Shaping a minibinder for a phosphatidylethanolamine-binding protein

The binder covers a mixed surface of loops, helices and a little strand on the phosphatidylethanolamine-binding protein 1-like protein of Callorhinchus milii. In the 68-residue starting design, helix 1 lies against a patch rich in phenylalanine, helix 2 meets a charged loop, and helix 3 reaches from a target helix toward a tryptophan. Every structure here is computed, and every statement about binding is inferred from those models rather than measured.

Target sequence: MAVADVADWDKMSLTDVDEAPAAGLKVKFNGLEITKMGQTLTPTQVKNLPLFINWKGMKPKSLYTLLLVDLDAPSRQNPTAREWFHFMLNDMKGNDLDTGIVQTEFISAMPPQNSGLHRYVWLVYEQTEKLGIREAIIGSDQIERRAKFKTATFRKQFDMGPPVAGTCFQAEWDSYVTTLQKKLFGM

Starting binder: MSRRRRILREMFDPYADEVEEDAAVLREVAERKGISGEDLSAAIAALAMGWSLRETLREFFGVDDPNQ

Backbone model:
């Protein structure tokens, strides 16, 4: 019930990131859920990781990769940094966020002022095995290492099929973006 | 089981070092011109999201080039 309809994936041009997922991804924040594909939210509303995720067909004993990307960096009209990589958690057992390995630390939605709405896409991929990534994690202070991520190429190179779940929200600048930038890069 | 190397770093922009270099320029100019930490933070974020160094200097620092 409380999930965006995957039939709307193409209407939001989300094939720009990957194929339509098998199911809508349930994403719950404090007092908030995504119920419409491309639902407009504020950076303030999505400043924290979700409290809970789920999807139809979730297997409690399987391993999953969860990730978040911005398709429209620096803007939808001129997305020269597409896809901007916000978060990745791999080897997550079922939908238990606490069991996963944070490979890329979360940076919340940070759309530049006057850049309009950006499409932020949550995706879940089913793993066939542990990913075995040996590289150092990408810290929340490493903003320069996040541009032009190739989500579909990544999942294929790691032998994962099309996404099993996904959803999309849109956000444009609000004053929390200034607070986040000071936190990440301020003195 | 694929024998292909599985390297996450290859999924990102190969020119990330240029962003670091441009960020270093922003920090140098900010120190020299007395730019606020808030404006510097916003400028570095814009650069990382695909703005050119020139656009970033103009919008956030009010200058046309790093030697100004």
């Amino acid at each position: 019930m409380a999930v965006a309809d995957v039939a709307d994936w193409d209407k939001m041009s989300l094939t720009d990131v990957d194929e339509a997922p098998a199911a809508g991804l349930k994403v719950k924040f404090n007092g908030l859920e995504i119920t419409k594909m491309g639902q407009t939210l504020t950076p303030t509303q999505v400043k924290n990781l979700p409290l809970f995720i789920n999807w139809k067909g979730m297997k409690p004993k399987s391993l999953y990769t969860l990730l978040l990307v911005d398709l429209d960096a620096p803007s939808r009209q001129n997305p020269t940094a597409r896809e901007w990589f916000h978060f990745m958690l791999n080897d997550m057992k079922g939908n238990d966020l606490d069991t996963g390995i944070v490979q890329t630390e979360f940076i919340s939605a940070m759309p530049p002022q006057n850049s309009g709405l950006h499409r932020y896409v949550w995706l879940v991929y089913e793993q066939t095995e542990k990913l075995g990534i040996r590289e150092a994690i990408i810290g929340s202070d490493q903003i320069e290492r996040r541009a032009k991520f190739k989500t579909a190429t990544f999942r294929k190179q790691f032998d994962m099929g099309p996404p099993v779940a996904g959803t999309c929200f849109q956000a444009e600048w609000d004053s929390y973006v200034t607070t986040l930038q000071k936190k990440l890069f301020g003195m | 089981m694929s024998r292909r190397r599985r390297i996450l770093r290859e999924m990102f922009d190969p020119y990330a070092d240029e962003v670091e270099e441009d960020a270093a320029v922003l920090r140098e100019v900010a120190e020299r011109k007395g730019i606020s930490g808030e404006d510097l933070s916003a400028a570095i974020a814009a650069l990382a999201m695909g703005w050119s160094l020139r656009e970033t200097l103009r919008e956030f620092f009010g200058v046309d080039d790093p030697n100004q």

Each mutant is made from the working design, meaning the best so far, and is compared with it.

What does S41A+A45M do in helix 3? Predicted affinity is higher, and both changes enter the working design. Each old residue touches target Q181. A41 keeps that contact and adds target F185, while the longer M45 also reaches target M110 and I143. Better coverage of hydrophobic surface is a likely reason, though the credit cannot be divided.

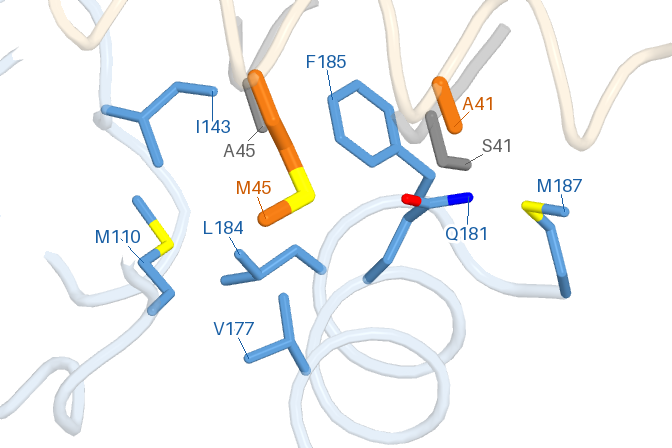
S41A+A45M near target M110, I143, Q181 and F185, with old side chains gray, new ones orange and target residues blue. These views use one predicted model apiece and draw its polar contacts as dashes; the description keeps to bonds found in a majority of the models.

How does I44F, in the same helix, fare? This mutant is expected to be a weaker binder, so I44 stays. Both side chains rest against target F185, and the ring finds no new partner. Binder E38 gains a contact with target T178 but loses a backbone hydrogen bond with target Q181, suggesting that the extra bulk shifts the helix.

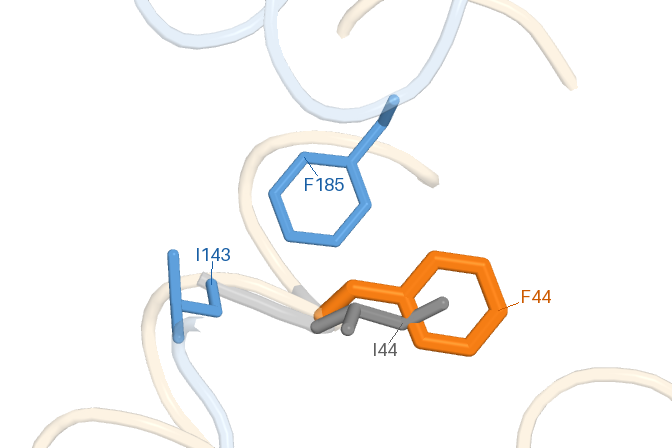
I44F beside target I143 and F185.

What follows from A16S+A41L? Predicted affinity is much lower, and both alanines remain. In the working design, A16 of helix 2 touches target R145, and A41 sits against target Q181 and F185. The mutant cannot be placed reliably on the target, so its contacts are unknown. Leucine may be too large for position 41, but the serine could also contribute.

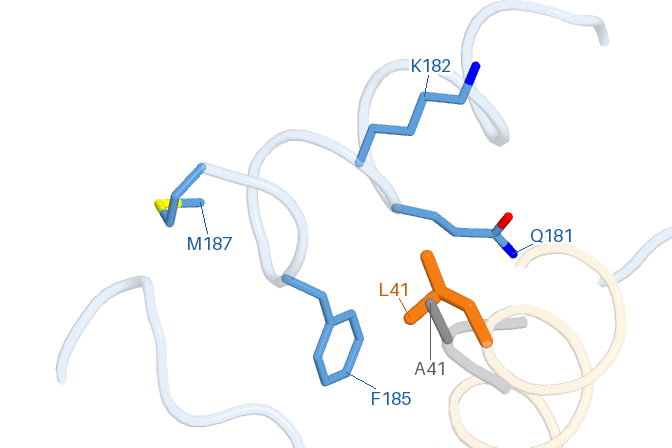
A41L with target Q181, K182, F185 and M187.

Does G37D in helix 3 matter? Predicted affinity is about the same, and the working design keeps its glycine. Either residue only grazes target M187, so the added charge probably has little to interact with at this edge of the interface.

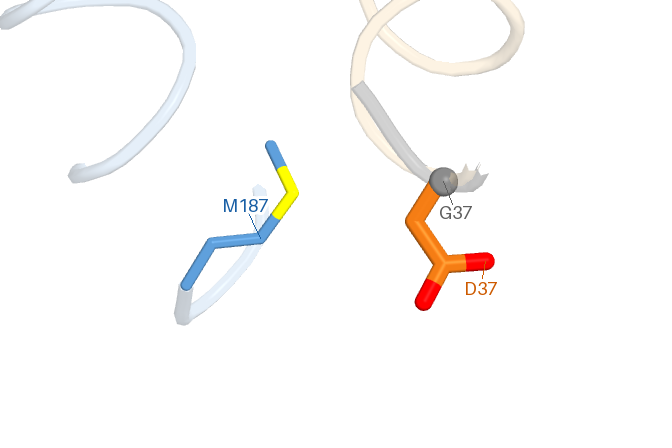
G37D next to target M187.

What about M49Q, at the far end of helix 3? The mutant is expected to be a stronger binder and becomes the working design. Glutamine preserves the methionine's contacts with target W84 and M110, adds target P112, and forms a hydrogen bond to the M110 backbone. It seems to suit this site because it offers similar reach with an amide tip that can pair with the backbone of a loop.

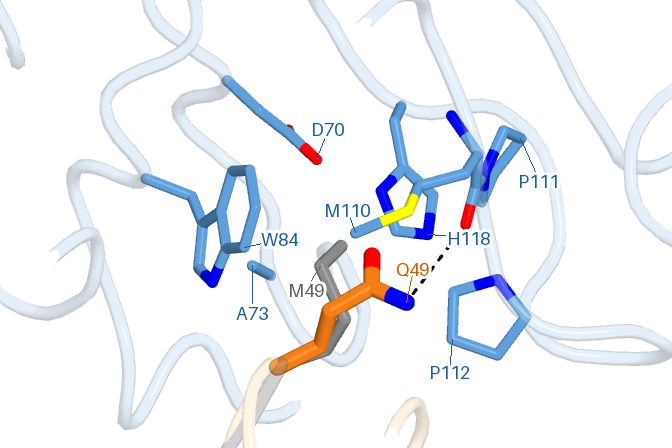
M49Q among target W84, M110, P111 and P112.

How does helix 1 respond to R4E+I7V? Predicted affinity is essentially unchanged, and neither change is kept. Binder R4 has a salt bridge to target E129 and lies against target L131 and F158, whereas E4 only brushes target E135. At position 7, valine trades target F158 for F154. The contacts do not explain why losing the arginine's interactions costs so little.

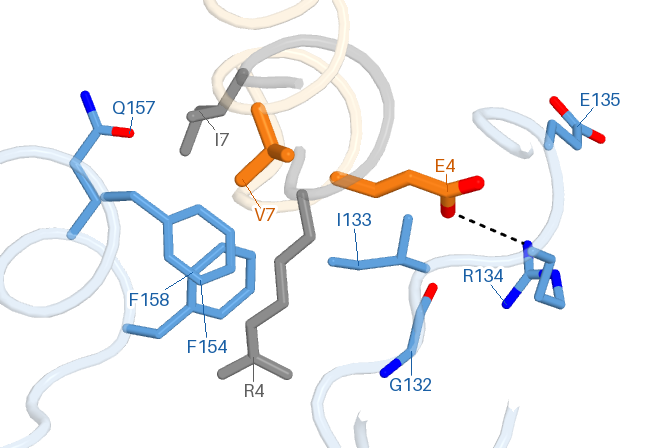
R4E+I7V near target E135, F154 and F158.

What comes of I7F+E20L+E38D, spread over three helices? Predicted affinity is higher, and all three are carried forward. Binder F7 lies against target T153 and Q157, where isoleucine touched target F158. L20 keeps the contact with target E144 while removing a negative charge beside it. D38 retains the backbone hydrogen bond with target Q181. Relief of repulsion and the broader ring are both plausible causes, but neither is isolated.

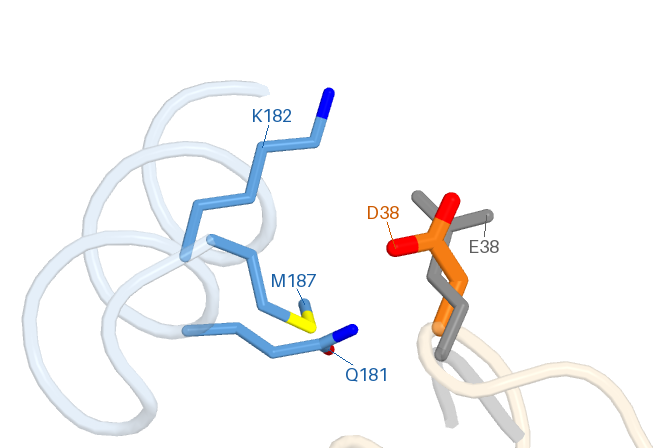
E38D beside target Q181, K182 and M187.

Where does M11N+D13M+W51Y leave the design? It is expected to bind about as well as before, so the working design stands. M11 in helix 1 touches target F149, K150, T153 and F154, while asparagine scarcely reaches K150. In the following loop, D13M gives up a salt bridge to target R145. In the loop after helix 3, Y51 keeps the tryptophan's contact with target P74 and adds P112. Gains and losses may be cancelling.

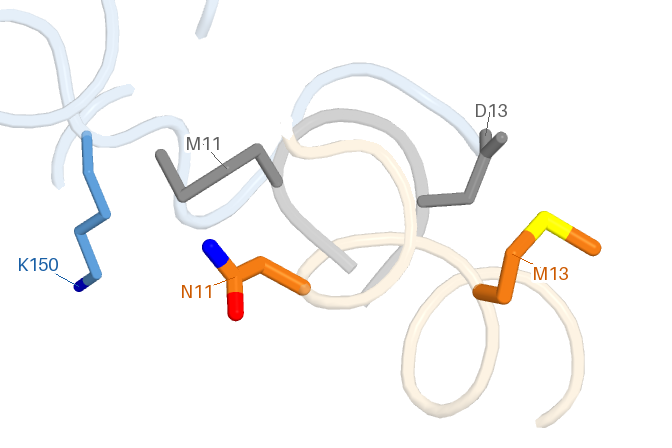
M11N+D13M near target K150, with the old binder laid onto the new pose.

And M11N+A23R+A24R? This mutant is expected to be a weaker binder and is set aside. Of the methionine's target partners, N11 retains only F149. Neither alanine in helix 2 has a lasting target contact; R23 gains a salt bridge to target E144, while R24 remains free. Lost hydrophobic packing at position 11 may outweigh the new bridge, although M11N was tolerated in different company.

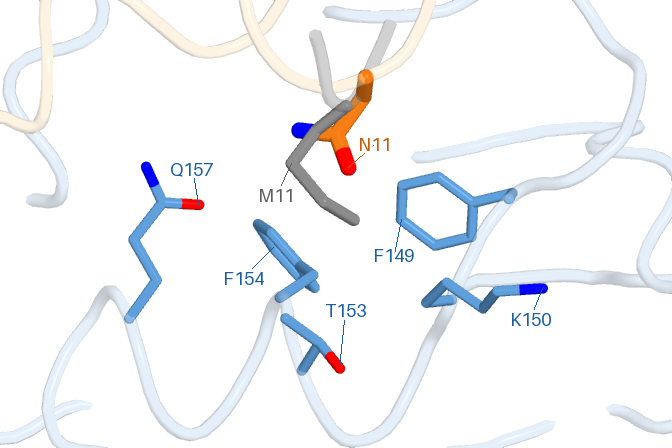
M11N with target F149, K150, T153 and F154.

What is the effect of F7T+A16N+V19K? Predicted affinity is far lower, and none of the changes is kept. Binder position 7 leaves target T153 and Q157 for E135. N16 still touches target R145 and gains a hydrogen bond to the backbone of target A147, but both it and K19 lose contact with target E144. The new polar bond apparently cannot make up for the disturbed packing, and putting lysine near a glutamate does not guarantee a salt bridge.

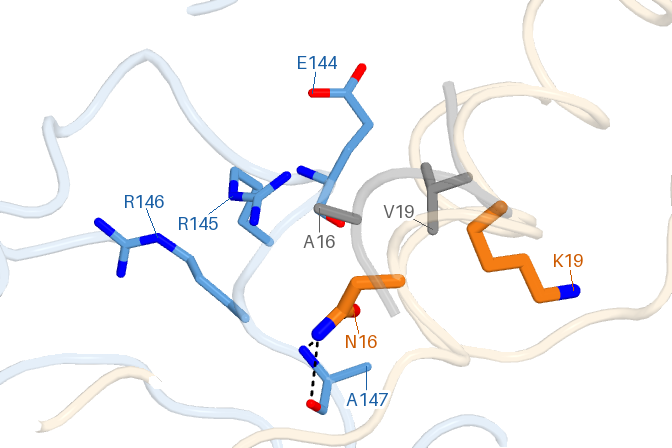
A16N+V19K along target E144, R145, R146 and A147.

What does A24R do alone? Predicted affinity holds roughly level, and A24 stays. Neither side chain makes a consistent contact with the target. This suggests that the loss with M11N+A23R+A24R comes from one or both of the other changes.

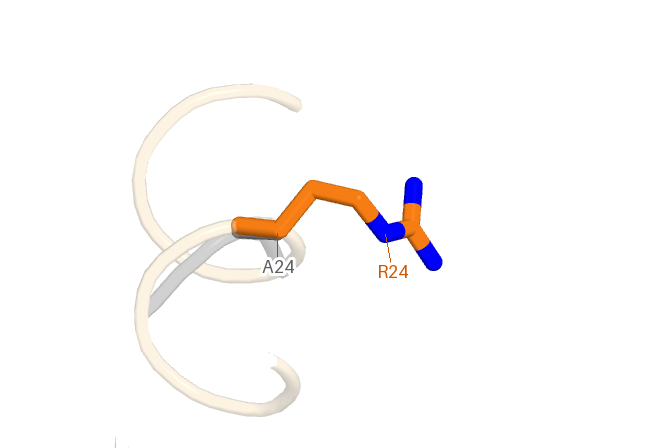
A24R, with no target residue close enough to be drawn.

How does F7S+G50Y compare? It is expected to be a much weaker binder and is dropped. The model finds no dependable placement for it, so only the old contacts can be read: F7 against target T153 and Q157, and a backbone hydrogen bond from loop residue G50 to target T80. Serine removes the ring, and tyrosine may crowd a turn that suits glycine. Either could be responsible.

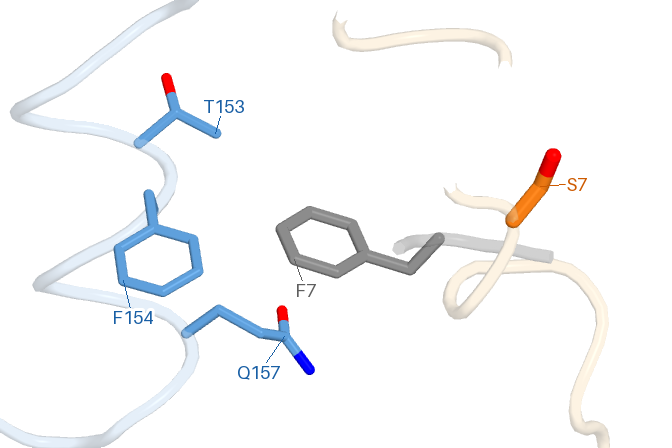
F7S near target T153, F154 and Q157, with the mutant laid onto the earlier design's pose.

What happens with F12Y+D38G+M45E? Predicted affinity is much lower, leaving the working design as it is. The mutant's position on the target is uncertain. Beforehand, F12 of helix 1 nestles among target F85, Q103, I138, F149 and F154, M45 touches target M110, Q181 and F185, and D38 has its backbone hydrogen bond with target Q181. A hydroxyl or a charge is probably costly in these largely nonpolar sites, and glycine may loosen helix 3.

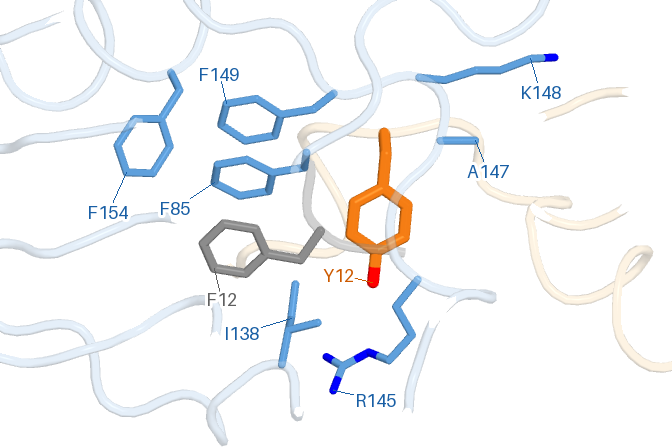
F12Y among target F85, I138, F149 and F154, with the mutant laid onto the earlier design's pose.

What does F12D+A41Q+Q49M bring? The mutant is expected to be a far weaker binder and is not adopted. With no trustworthy model of the complex, the reasons must be inferred. Aspartate puts a charge where F12 filled a hydrophobic pocket, and glutamine needs more room than A41 against target Q181, F185 and M187. Q49M reverses an earlier gain by removing the amide that bonds to the backbone of target M110.

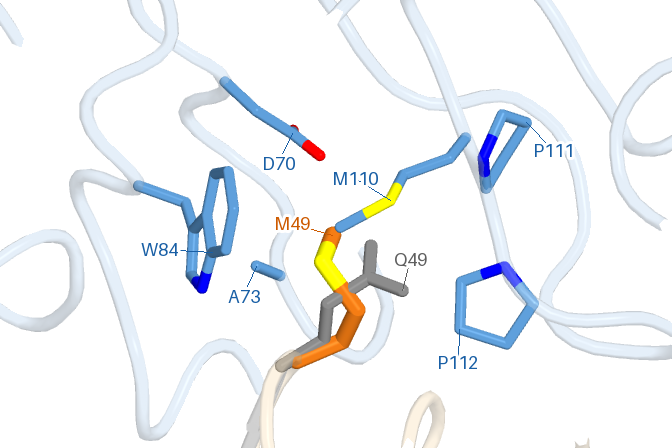
Q49M beside target W84, M110 and P112.

How does W51Y+E59R turn out? Predicted affinity is higher, and both changes join the working design. Tyrosine again touches target P74 and P112, where tryptophan touched only P74. In helix 4, E59 has no regular target partner, and R59 just skims target N114. Aromatic rings sit well against proline, making Y51 the more visible explanation, but the charge reversal may help too.

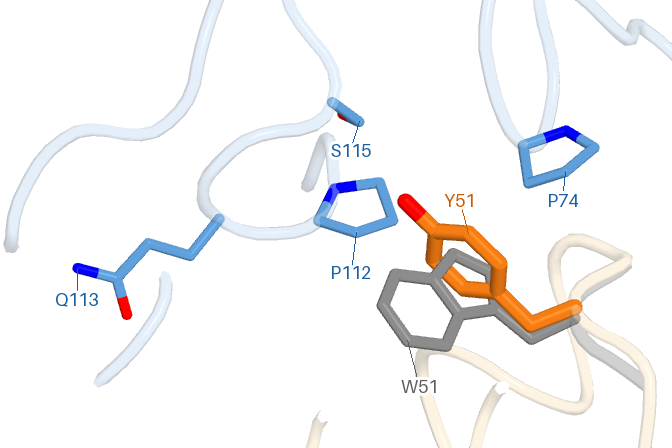
W51Y with target P74, P112, Q113 and S115.

What results from L8D+V19L? The mutant is expected to be a weaker binder, so L8 and V19 remain. L8 in helix 1 lies against target E135, F154 and F158. Aspartate loses that packing and brings a negative charge close to target E135, while binder D13 loses its salt bridge to target R145. Position 19 touches target E144 with either side chain, which makes L8D the likelier cause.

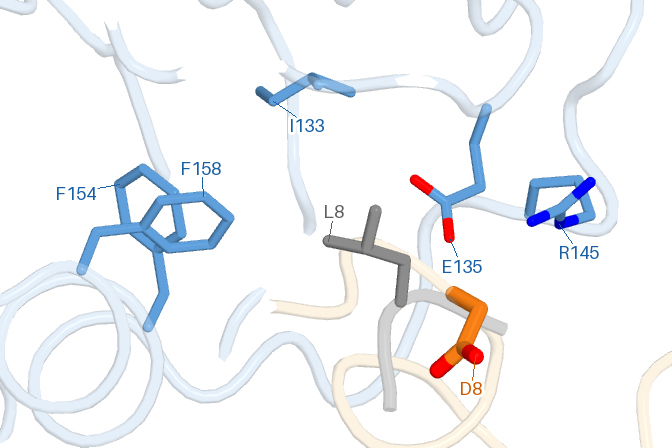
L8D near target E135, F154 and F158.

The best design overall carries I7F+E20L+E38D+S41A+A45M+M49Q+W51Y+E59R. Its predicted affinity is far higher than that of the starting design, and its interface is modelled with confidence.

Final binder: MSRRRRFLREMFDPYADEVLEDAAVLREVAERKGISGDDLAAAIMALAQGYSLRETLRRFFGVDDPNQ

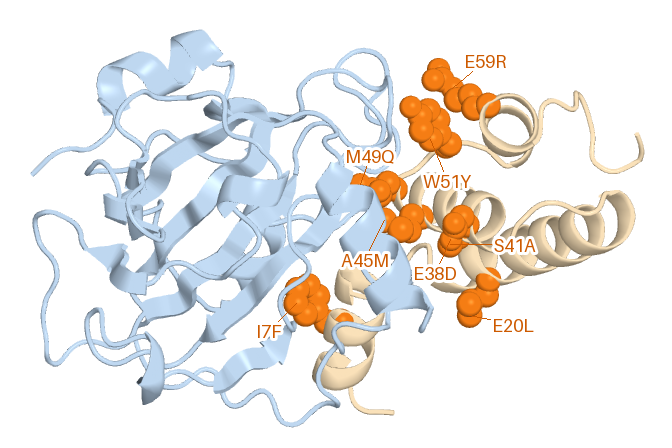
The whole final complex, with the target pale blue, the binder pale orange and side chains that differ from the start as orange spheres.

The predictions favor a hydrophobic face on binder helix 1. F7, L8, M11 and F12 together cover the target patch formed by F85, I138, F149, F154 and F158. Next to it, binder D13 pairs with target R145, and the uncharged A16, V19 and L20 lie against target E144 without repelling it.

On binder helix 3, the models favor a small alanine at 41, isoleucine over phenylalanine at 44, and a long nonpolar methionine at 45, all against target F185. The clearest single gain is glutamine at 49, which combines packing with a hydrogen bond to the backbone of target M110. Binder D38, A48 and G50 make backbone hydrogen bonds with target Q181, W84 and T80 respectively, and Y51 spans target P74 and P112. The changes tried alone at binder positions 24 and 37 make little difference.

The predictions argue against small polar residues at binder position 7, added polarity or charge at 8, 12 and 45, and extra bulk at 41, 44 and 50. Apart from position 44, these cautions rest on mutants with several changes, so they are likely patterns rather than separately established effects.